# Fitting a nanobody to a helical patch on a DUF3572 family protein

A surface that mixes small hydrophobic side chains with exposed charges poses two problems at once: a binder has to cover the nonpolar patches while leaving the nearby charges either solvated or paired. The target here, a DUF3572 family protein from Pseudomonadota, presented such a site, with alanines and a leucine set among acidic and basic residues on helices and adjoining loops.

Target sequence: MGNVISSSRELAASFDAKLNDEILAAHERDDRNALVELYRQAADREESRADLDGMCFFLTYAWIFALEMDHDLQEELCARLRAHGRVDE

Starting nanobody (VHH) sequence: EVQLLESGGGEVQPGGSLRLSCAASGFTFSLYFLSWYRQAPGKQREWVSYITSTGSTSYAESVKGRFTISRDNAKNTLYLQMSSLRAEDTAVYYCAKLGRGSKPVIDDDSYDVWGQGTLVTVKP

Computed backbone of the complex, before any changes:
């Protein structure tokens, strides 16, 4: 009983740690295109947890980098933020 | 102009199955979280299930393993597949669209558009 719950938490923590490490590495090499995708992945993770504030926090960072890089994901990221009231219609 | 229209309700015997549909219009369907709620006579409306824009789902404990929420973004339609129905599942079922804001997803105040409902009756 406890082992099943513990294993699920360990896997989730492992995914969180891996994503965090990738974000840090992308920051260290100033790879802003990678940061757009990585912050979008972080937002998707928070969405799967129904954490709307966490999702929008990461969407905002992804969107800022996408704007700086003229990234193809600009409109998708903006539309998601707009749907949740974080950008004016 | 934002609208949600439920259908598929009816009478069913205990242990039976029904599939509810919720047709949506007037908004970009794929971007929003959607829920099913239900209200039995004389009781408060209660949350049944939600589905996020990316397809993640959650269920009230009373329906886990018996109900399945799904969405078809190409058809702008939300579904609730109900199986192993019981008398206590008798209620008007509503679909709802999550509104703008930071309120909890299972709080009915978080939903800004509601359908008119479809009645499900489980009778021997």
């Amino acid at each position: 009983m406890g082992n099943v719950i513990s294993s699920s938490r360990e896997l989730a923590a492992s995914f969180d740690a891996k994503l965090n490490d990738e974000i840090l590495a992308a920051h260290e090499r100033d790879d802003r295109n990678a940061l757009v995708e990585l912050y979008r992945q972080a937002a998707d993770r928070e969405e799967s947890r129904a954490d709307l504030d966490g999702m929008c926090f990461f969407l905002t960072y992804a969107w800022i980098f996408a704007l700086e890089m003229d990234h193809d994901l600009q409109e998708e990221l903006c539309a998601r933020l707009r749907a949740h009231g974080r950008v004016d219609e | 102009e934002v609208q949600l229209l439920e259908s598929g309700g009816g009478e069913v015997q205990p242990g039976g199955s029904l599939r509810l549909s919720c047709a949506a219009s007037g908004f970009t369907f794929s971007l929003y979280f959607l829920s099913w709620y239900r209200q039995a006579p004389g009781k408060q409306r209660e949350w049944v299930s939600y589905i996020t824009s990316t397809g993640s789902t959650s269920y009230a404990e009373s329906v886990k393993g018996r109900f399945t929420i799904s969405r078809d973004n190409a058809k702008n339609t939300l579904y609730l597949q109900m199986s192993s129905l019981r008398a206590e599942d008798t209620a008007v079922y509503y679909c709802a669209k999550l509104g703008r804001g930071s309120k909890p997803v299972i709080d009915d105040d978080s939903y800004d558009v509601w359908g008119q409902g479809t009645l499900v009756t489980v009778k021997p």

All structures and outcomes described here were computed, and none was measured experimentally. Residues are numbered sequentially along each chain, without an antibody numbering scheme. A script made each candidate by replacing binder residues in the incumbent, the best design up to that point.

## 1. Gly101His

With Gly101His, the binder was predicted to hold the target about as firmly as before. In CDR3, Gly101 had only grazed the target's Leu52, His84 and Arg86, and histidine found no lasting contact. The binder's neighboring Arg100 gained a backbone-to-backbone hydrogen bond with target Gly85, without evident net benefit. The starting design remained the incumbent.

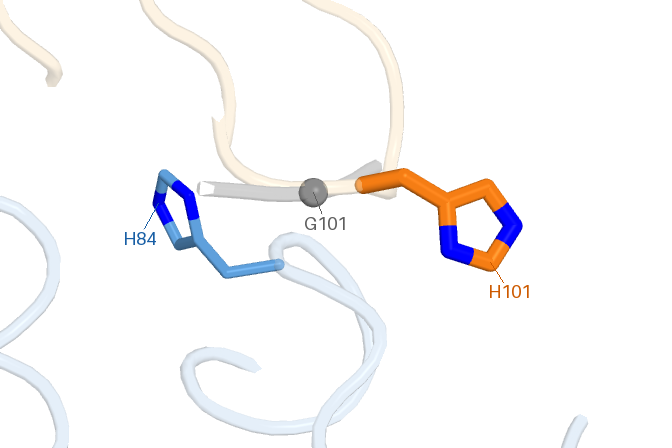
Gly101His beside target His84, with the old residue in gray, the new side chain in orange and the target in blue. Each close-up shows one of several predicted models, with close polar atoms joined by dashes; the text follows the consensus of the predictions, so the two can differ.

## 2. Leu31Asn

Modeling suggested that, upon Leu31Asn, the binder lost much of its affinity. Leu31 in CDR1 had rested against the target's helical Ala79, whereas the variant could not be placed reliably. Asparagine is close to leucine in size but polar, so it was probably a poor partner for alanine's methyl group. Leucine stayed.

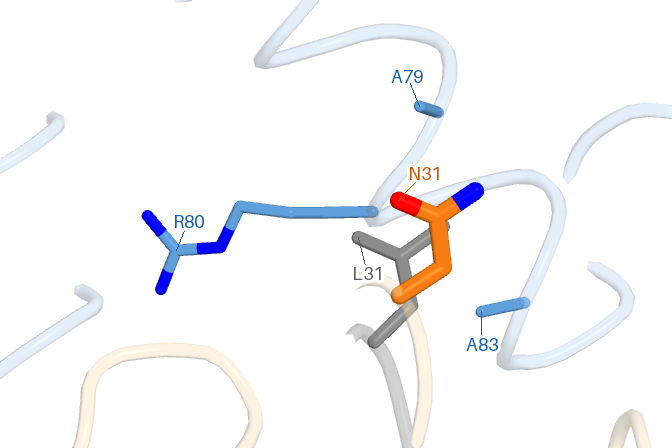
Leu31Asn with target Ala79, Arg80 and Ala83.

## 3. Tyr32Asp

Tyr32Asp appeared to leave predicted affinity far lower. This CDR1 tyrosine had covered target Ala83, one helical turn beyond Ala79, and no convincing complex emerged with aspartate. The replacement removed a broad ring and introduced a charge that would presumably be costly to bury against alanine. It was discarded.

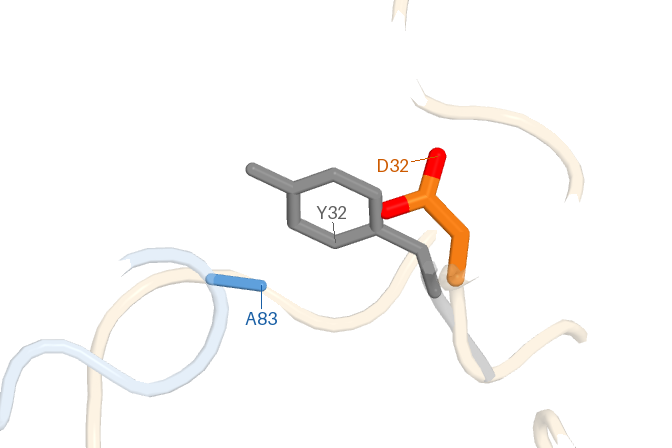
Tyr32Asp overlaid on the incumbent's pose, next to target Ala83.

## 4. Tyr32Leu/Phe33Met

The Tyr32Leu/Phe33Met variant was predicted to engage the target far less strongly than the incumbent did, and was dropped. In CDR1, Tyr32 had met target Ala83, while Phe33 had spanned target Glu47, Leu52 and His84. The variant's binding geometry was uncertain. Both new side chains were hydrophobic, suggesting that aromatic shape mattered at one or both positions.

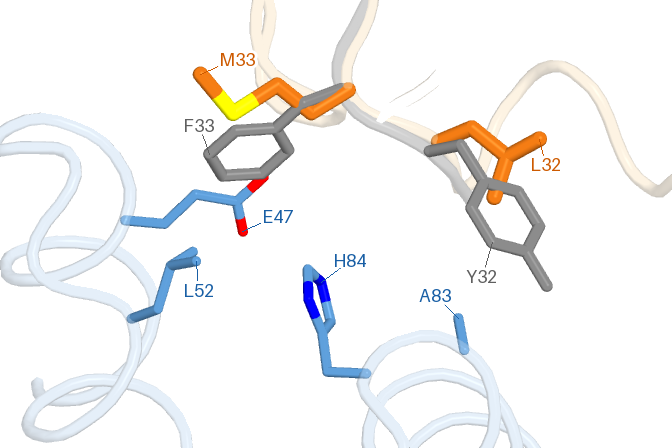
Tyr32Leu/Phe33Met overlaid on the incumbent's pose, with target Glu47, Leu52, Ala83 and His84.

## 5. Leu31Phe/Tyr32Leu

With Leu31Phe/Tyr32Leu, the modeled binder held the target much less firmly. The CDR1 contacts with target Ala79 and Ala83 gave way to an unresolved arrangement. The pair still offered a ring and a leucine, in reversed order, so placement may have mattered more than overall hydrophobicity. Neither replacement was kept.

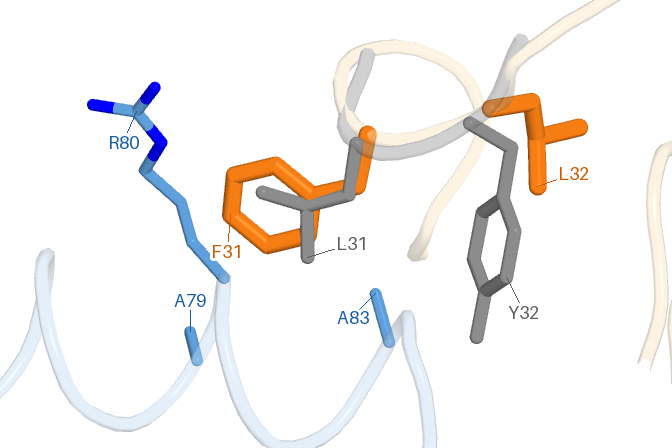
Leu31Phe/Tyr32Leu overlaid on the incumbent's pose, with target Ala79, Arg80 and Ala83.

## 6. Thr54Ile/Arg100Lys

Modeling suggested that, upon Thr54Ile/Arg100Lys, the binder gained affinity, and this candidate became the incumbent. In CDR2, Ile54 preserved threonine's packing and backbone hydrogen bond with target Glu47 and also reached target Asp44.

In CDR3, Arg100 had hydrogen-bonded to the target backbone at Arg82 and Val87, lain against Gly85 and Glu89, and formed a salt bridge with the latter. Lys100 simply rested on target His84 and Gly85. Isoleucine's wider packing may have outweighed the lost polar bonds, but neither replacement was tested alone.

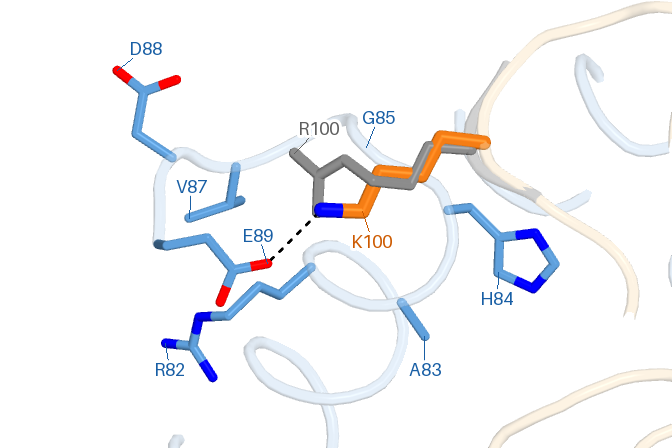
Arg100Lys with target residues including Arg82, His84, Gly85, Val87 and Glu89.

## 7. Lys100Tyr/Gly101Ser

Lys100Tyr/Gly101Ser left computed affinity far lower, and the incumbent stood. Lys100 had lain against target His84 and Gly85, with Gly101 skimming the surface alongside, but the variant had no dependable placement. Losing the positive charge or glycine's backbone freedom could each have unsettled CDR3.

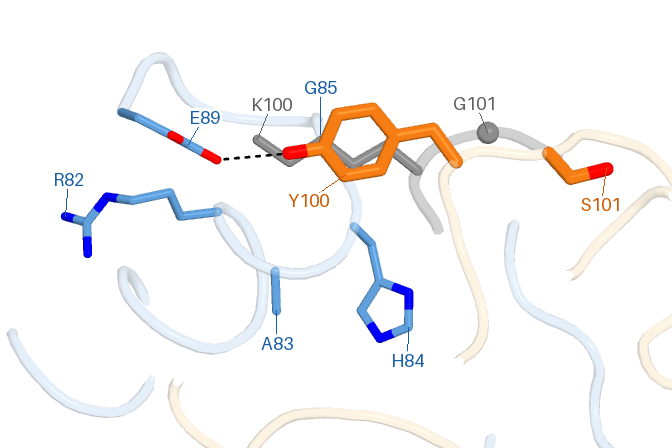
Lys100Tyr/Gly101Ser with target Arg82, Ala83, His84, Gly85 and Glu89.

## 8. Tyr32Val/Lys100Tyr

The Tyr32Val/Lys100Tyr variant was expected to engage the target much more weakly than the incumbent, and was set aside. It altered both the CDR1 contact with target Ala83 and the CDR3 contact with target His84 and Gly85, leaving no credible complex. Valine's short reach and the missing lysine charge were both plausible causes.

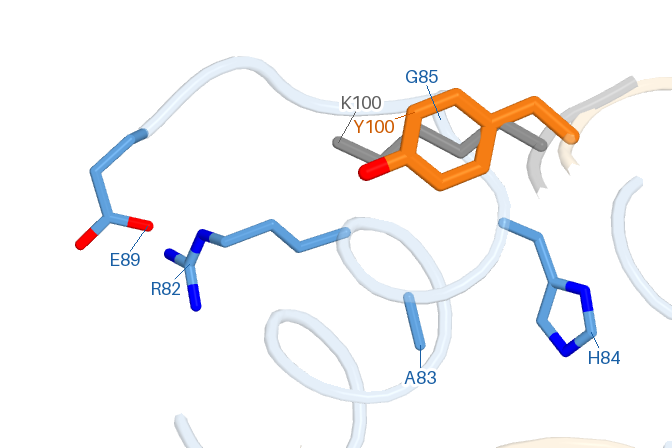
Lys100Tyr with target Arg82, Ala83, His84, Gly85 and Glu89.

## 9. Phe33Lys/Tyr50Ile

With Phe33Lys/Tyr50Ile, the binder was predicted to hold the target far less firmly. Phe33 had touched target Glu47, Leu52 and His84, and Tyr50 in CDR2 had covered target Ala50. The variant's contacts could not be assigned. Although lysine might in principle pair with Glu47, any such attraction apparently failed to compensate for removing the rings. Both aromatics stayed.

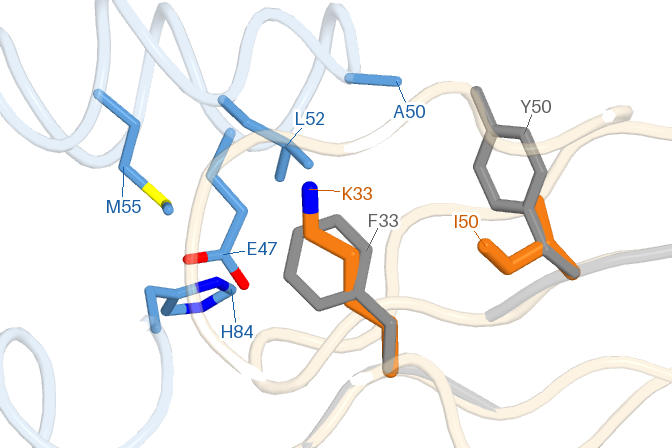
Phe33Lys/Tyr50Ile overlaid on the incumbent's pose, with target Glu47, Ala50, Leu52, Met55 and His84.

## 10. Lys100Glu/Val105Leu

Modeling suggested that Lys100Glu/Val105Leu cost the binder much of its affinity, so it was rejected. In CDR3, Lys100 had met target His84 and Gly85, and Val105 had fitted against target Ala50 and Leu52. No trustworthy arrangement replaced these contacts. Charge reversal was the more drastic chemical change, though this pair could not separate it from leucine's added bulk.

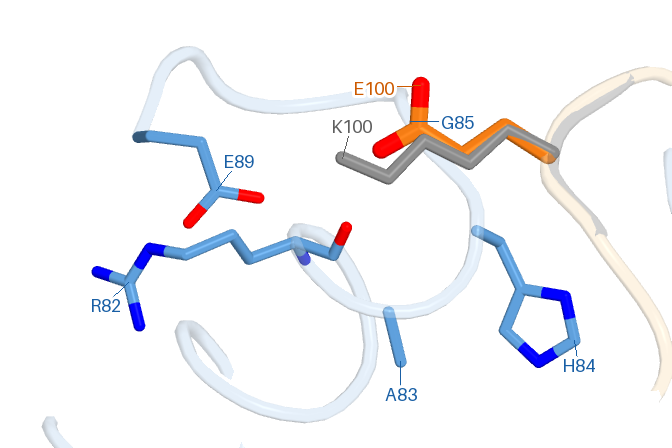
Lys100Glu overlaid on the incumbent's pose, with target residues including His84, Gly85 and Glu89.

## 11. Gly101Trp

Gly101Trp seemed to leave predicted affinity far lower. Glycine had sat lightly against target Leu52, His84 and Arg86, while the tryptophan variant lacked a well-defined binding mode. Histidine had been tolerated in the starting design, so glycine did not appear indispensable; more likely, the larger indole exceeded the available room. Glycine was retained.

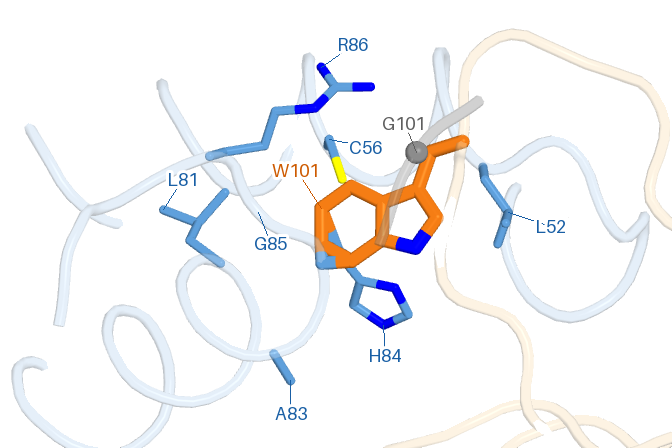
Gly101Trp with target residues including Leu52, Cys56, Leu81, His84 and Arg86.

## 12. Lys100Glu

The Lys100Glu variant was computed to engage the target far less strongly than the incumbent did. Lysine's contacts with target His84 and Gly85 had no reliable counterpart, and this replacement alone sufficed for a loss like that of candidate 10. A carboxylate may have been repelled by target Glu89 and nearby backbone carbonyls. Lysine stayed.

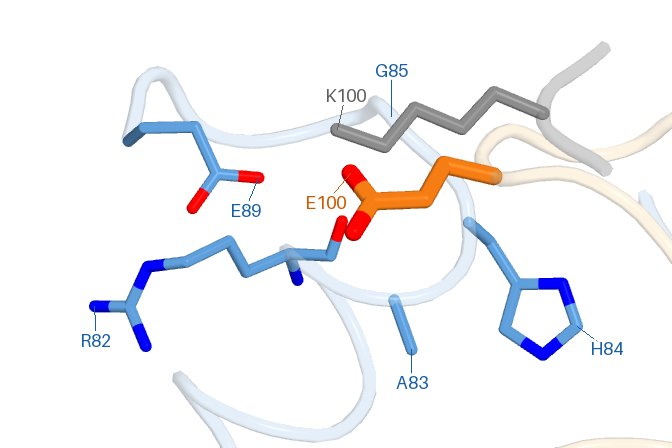
Lys100Glu overlaid on the incumbent's pose, with target Arg82, Ala83, His84, Gly85 and Glu89.

## 13. Lys100Tyr/Val105Tyr

With Lys100Tyr/Val105Tyr, the modeled binder held the target much less firmly and was not kept. Its position became uncertain, where previously Lys100 had met target His84 and Gly85, and Val105 target Ala50 and Leu52. Tyrosine might have crowded valine's place. However, every candidate containing Tyr100 had fared poorly, always alongside another replacement, so the cause remained ambiguous.

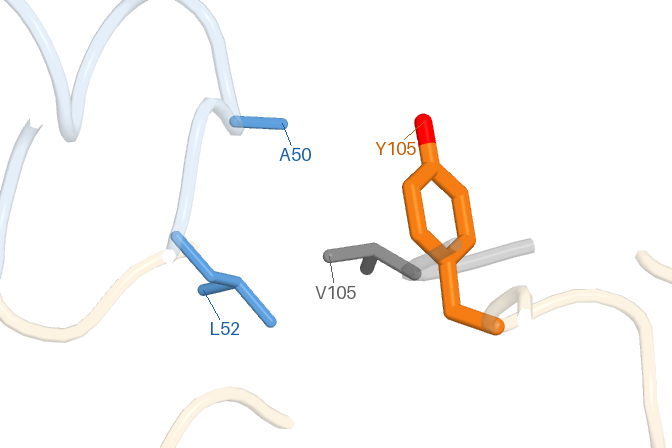
Val105Tyr overlaid on the incumbent's pose, with target Ala50 and Leu52.

## 14. Leu98Arg

Modeling suggested a steep loss of affinity upon Leu98Arg. Leu98 in CDR3 had joined the binder's Phe33 and Val105 around target Leu52, and the arginine variant yielded no persuasive complex. A long, charged side chain was probably difficult to accommodate in this hydrophobic cluster. The incumbent was unchanged.

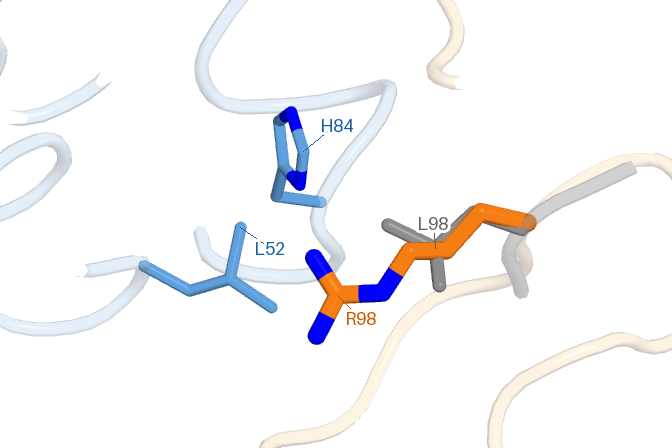
Leu98Arg overlaid on the incumbent's pose, with target Leu52 and His84.

## 15. Tyr32Gly/Phe33Leu

Tyr32Gly/Phe33Leu left expected affinity much lower and was discarded. The CDR1 rings had together covered target Ala83, Glu47, Leu52 and His84; without them, the binder could not be positioned with confidence. Glycine offered no side chain and leucine a smaller surface, so lost packing was a reasonable explanation, as in candidate 4.

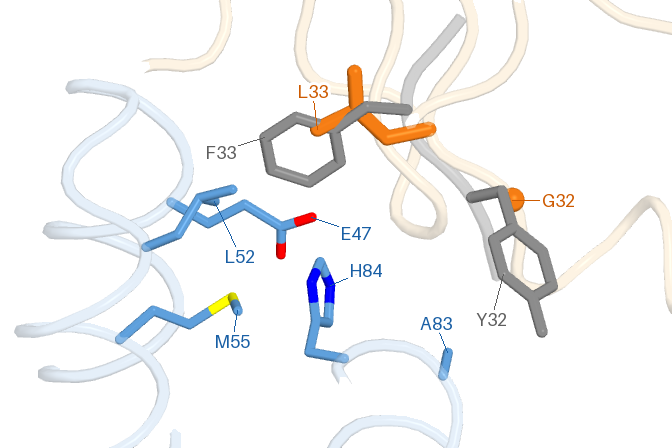
Tyr32Gly/Phe33Leu with target Glu47, Leu52, Met55, Ala83 and His84.

## 16. Tyr50Phe/Ser53Glu

The Tyr50Phe/Ser53Glu variant was predicted to engage the target far more weakly than the incumbent, which stood. In CDR2, Tyr50 had rested on target Ala50, and Ser53 had hydrogen-bonded to target Glu47 through both backbone and side chain. The variant's geometry was unresolved. Placing an acid beside Glu47 seemed the likelier problem, although losing tyrosine's hydroxyl could also have contributed.

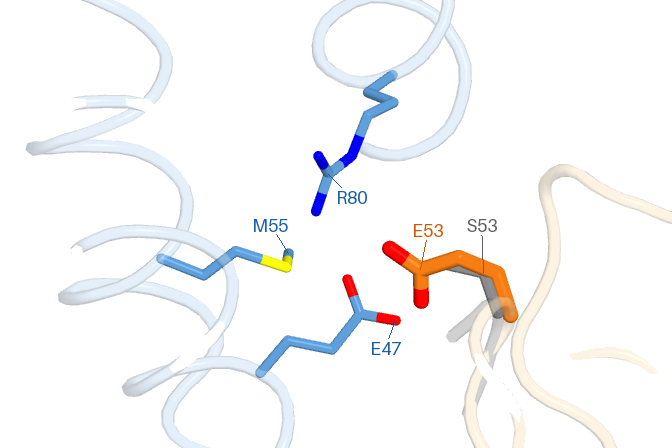
Ser53Glu overlaid on the incumbent's pose, with target Glu47, Met55 and Arg80.

## 17. Ile54Leu/Pro104Arg

With Ile54Leu/Pro104Arg, the binder was predicted to hold the target more firmly, and both replacements were carried forward. Leu54 kept isoleucine's packing against target Asp44 and Glu47 and its backbone hydrogen bond to Glu47. In CDR3, Pro104 had made no persistent contact, and Arg104 only brushed target Leu52.

Elsewhere, the binder's Lys100 gained contact with target Ala83, and its Gly101 formed a backbone-to-backbone hydrogen bond with target His84. Its Ser102 lost hydrogen bonds to target Asp53 and Arg86. Removing proline may have let CDR3 resettle, but these mixed changes did not clearly explain the gain or assign it to either replacement.

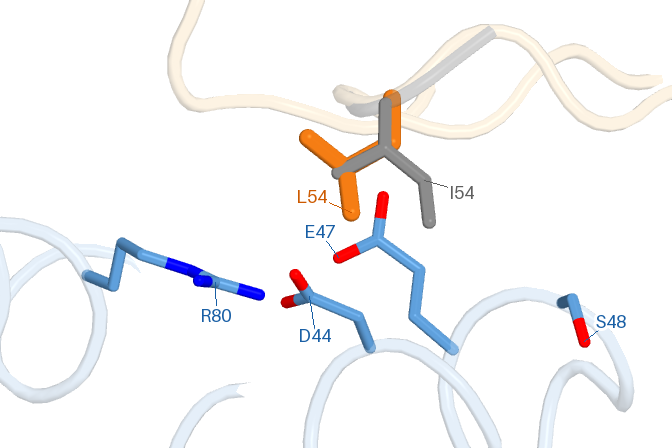
Ile54Leu with target Asp44, Glu47, Ser48 and Arg80.

## 18. Ser56Asn

Modeling suggested that, upon Ser56Asn, the binder gained affinity, making this candidate the incumbent. Both serine and asparagine at this CDR2 position lay against target Ser48. The larger amide may have fitted that polar surface better, but no new contact accounted for the improvement.

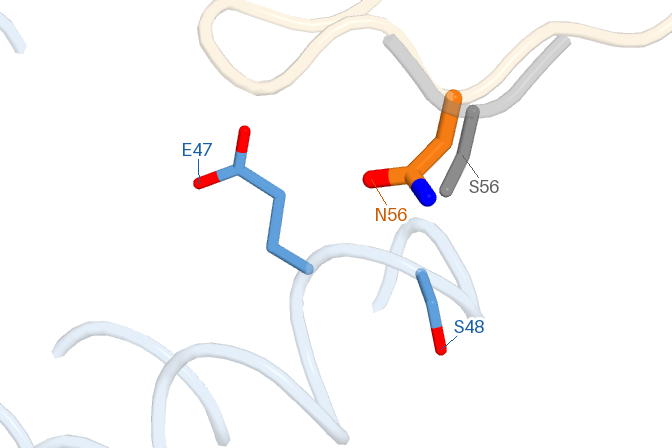
Ser56Asn with target Glu47 and Ser48.

## The resulting design

Candidate 18 was the best overall, with predicted binding far better than that of the start. It differed from the starting nanobody by Thr54Leu/Ser56Asn/Arg100Lys/Pro104Arg.

Final sequence: EVQLLESGGGEVQPGGSLRLSCAASGFTFSLYFLSWYRQAPGKQREWVSYITSLGNTSYAESVKGRFTISRDNAKNTLYLQMSSLRAEDTAVYYCAKLGKGSKRVIDDDSYDVWGQGTLVTVKP

Its interface was modeled with confidence and included salt bridges from binder Lys100 to target Glu89 and from binder Lys103 to target Asp53. The binder's Phe33 also reached target Met55, and its Thr52 hydrogen-bonded to target Glu47.

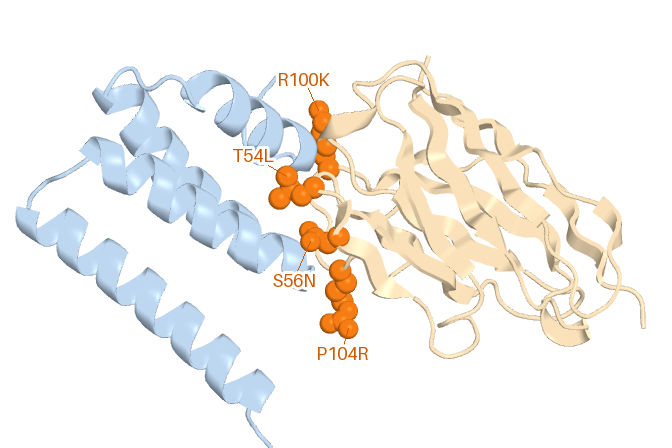
The whole final complex, with the target in pale blue, the binder in pale orange and side chains that differ from the start as orange spheres.

## What the predictions favored

The predictions favored a binder that covered the target's nonpolar residues with well-fitted hydrophobic side chains. Binder Leu31 and Tyr32 lay over target Ala79 and Ala83, binder Phe33, Leu98 and Val105 surrounded target Leu52, and binder Tyr50 covered target Ala50. Single replacements supported this at positions 31, 32 and 98, while the evidence at 33, 50 and 105 came only from pairs.

Around target Glu47, the favored CDR2 had small hydrogen-bond donors at 52 and 53, leucine or isoleucine at 54, and asparagine at 56 against target Ser48. Near target His84, Gly85 and Glu89, the favored CDR3 had a positive side chain at 100 and glycine at 101, although histidine was tolerated there. The replacements at 54, like Lys100 and Arg104, were supported only in combination.

The predictions argued against polar or charged replacements in the hydrophobic contacts, an acid at 100 and tryptophan at 101. Less directly, they also disfavored an acid at 53, tyrosine at 100 and nonaromatic substitutes for the CDR1 rings.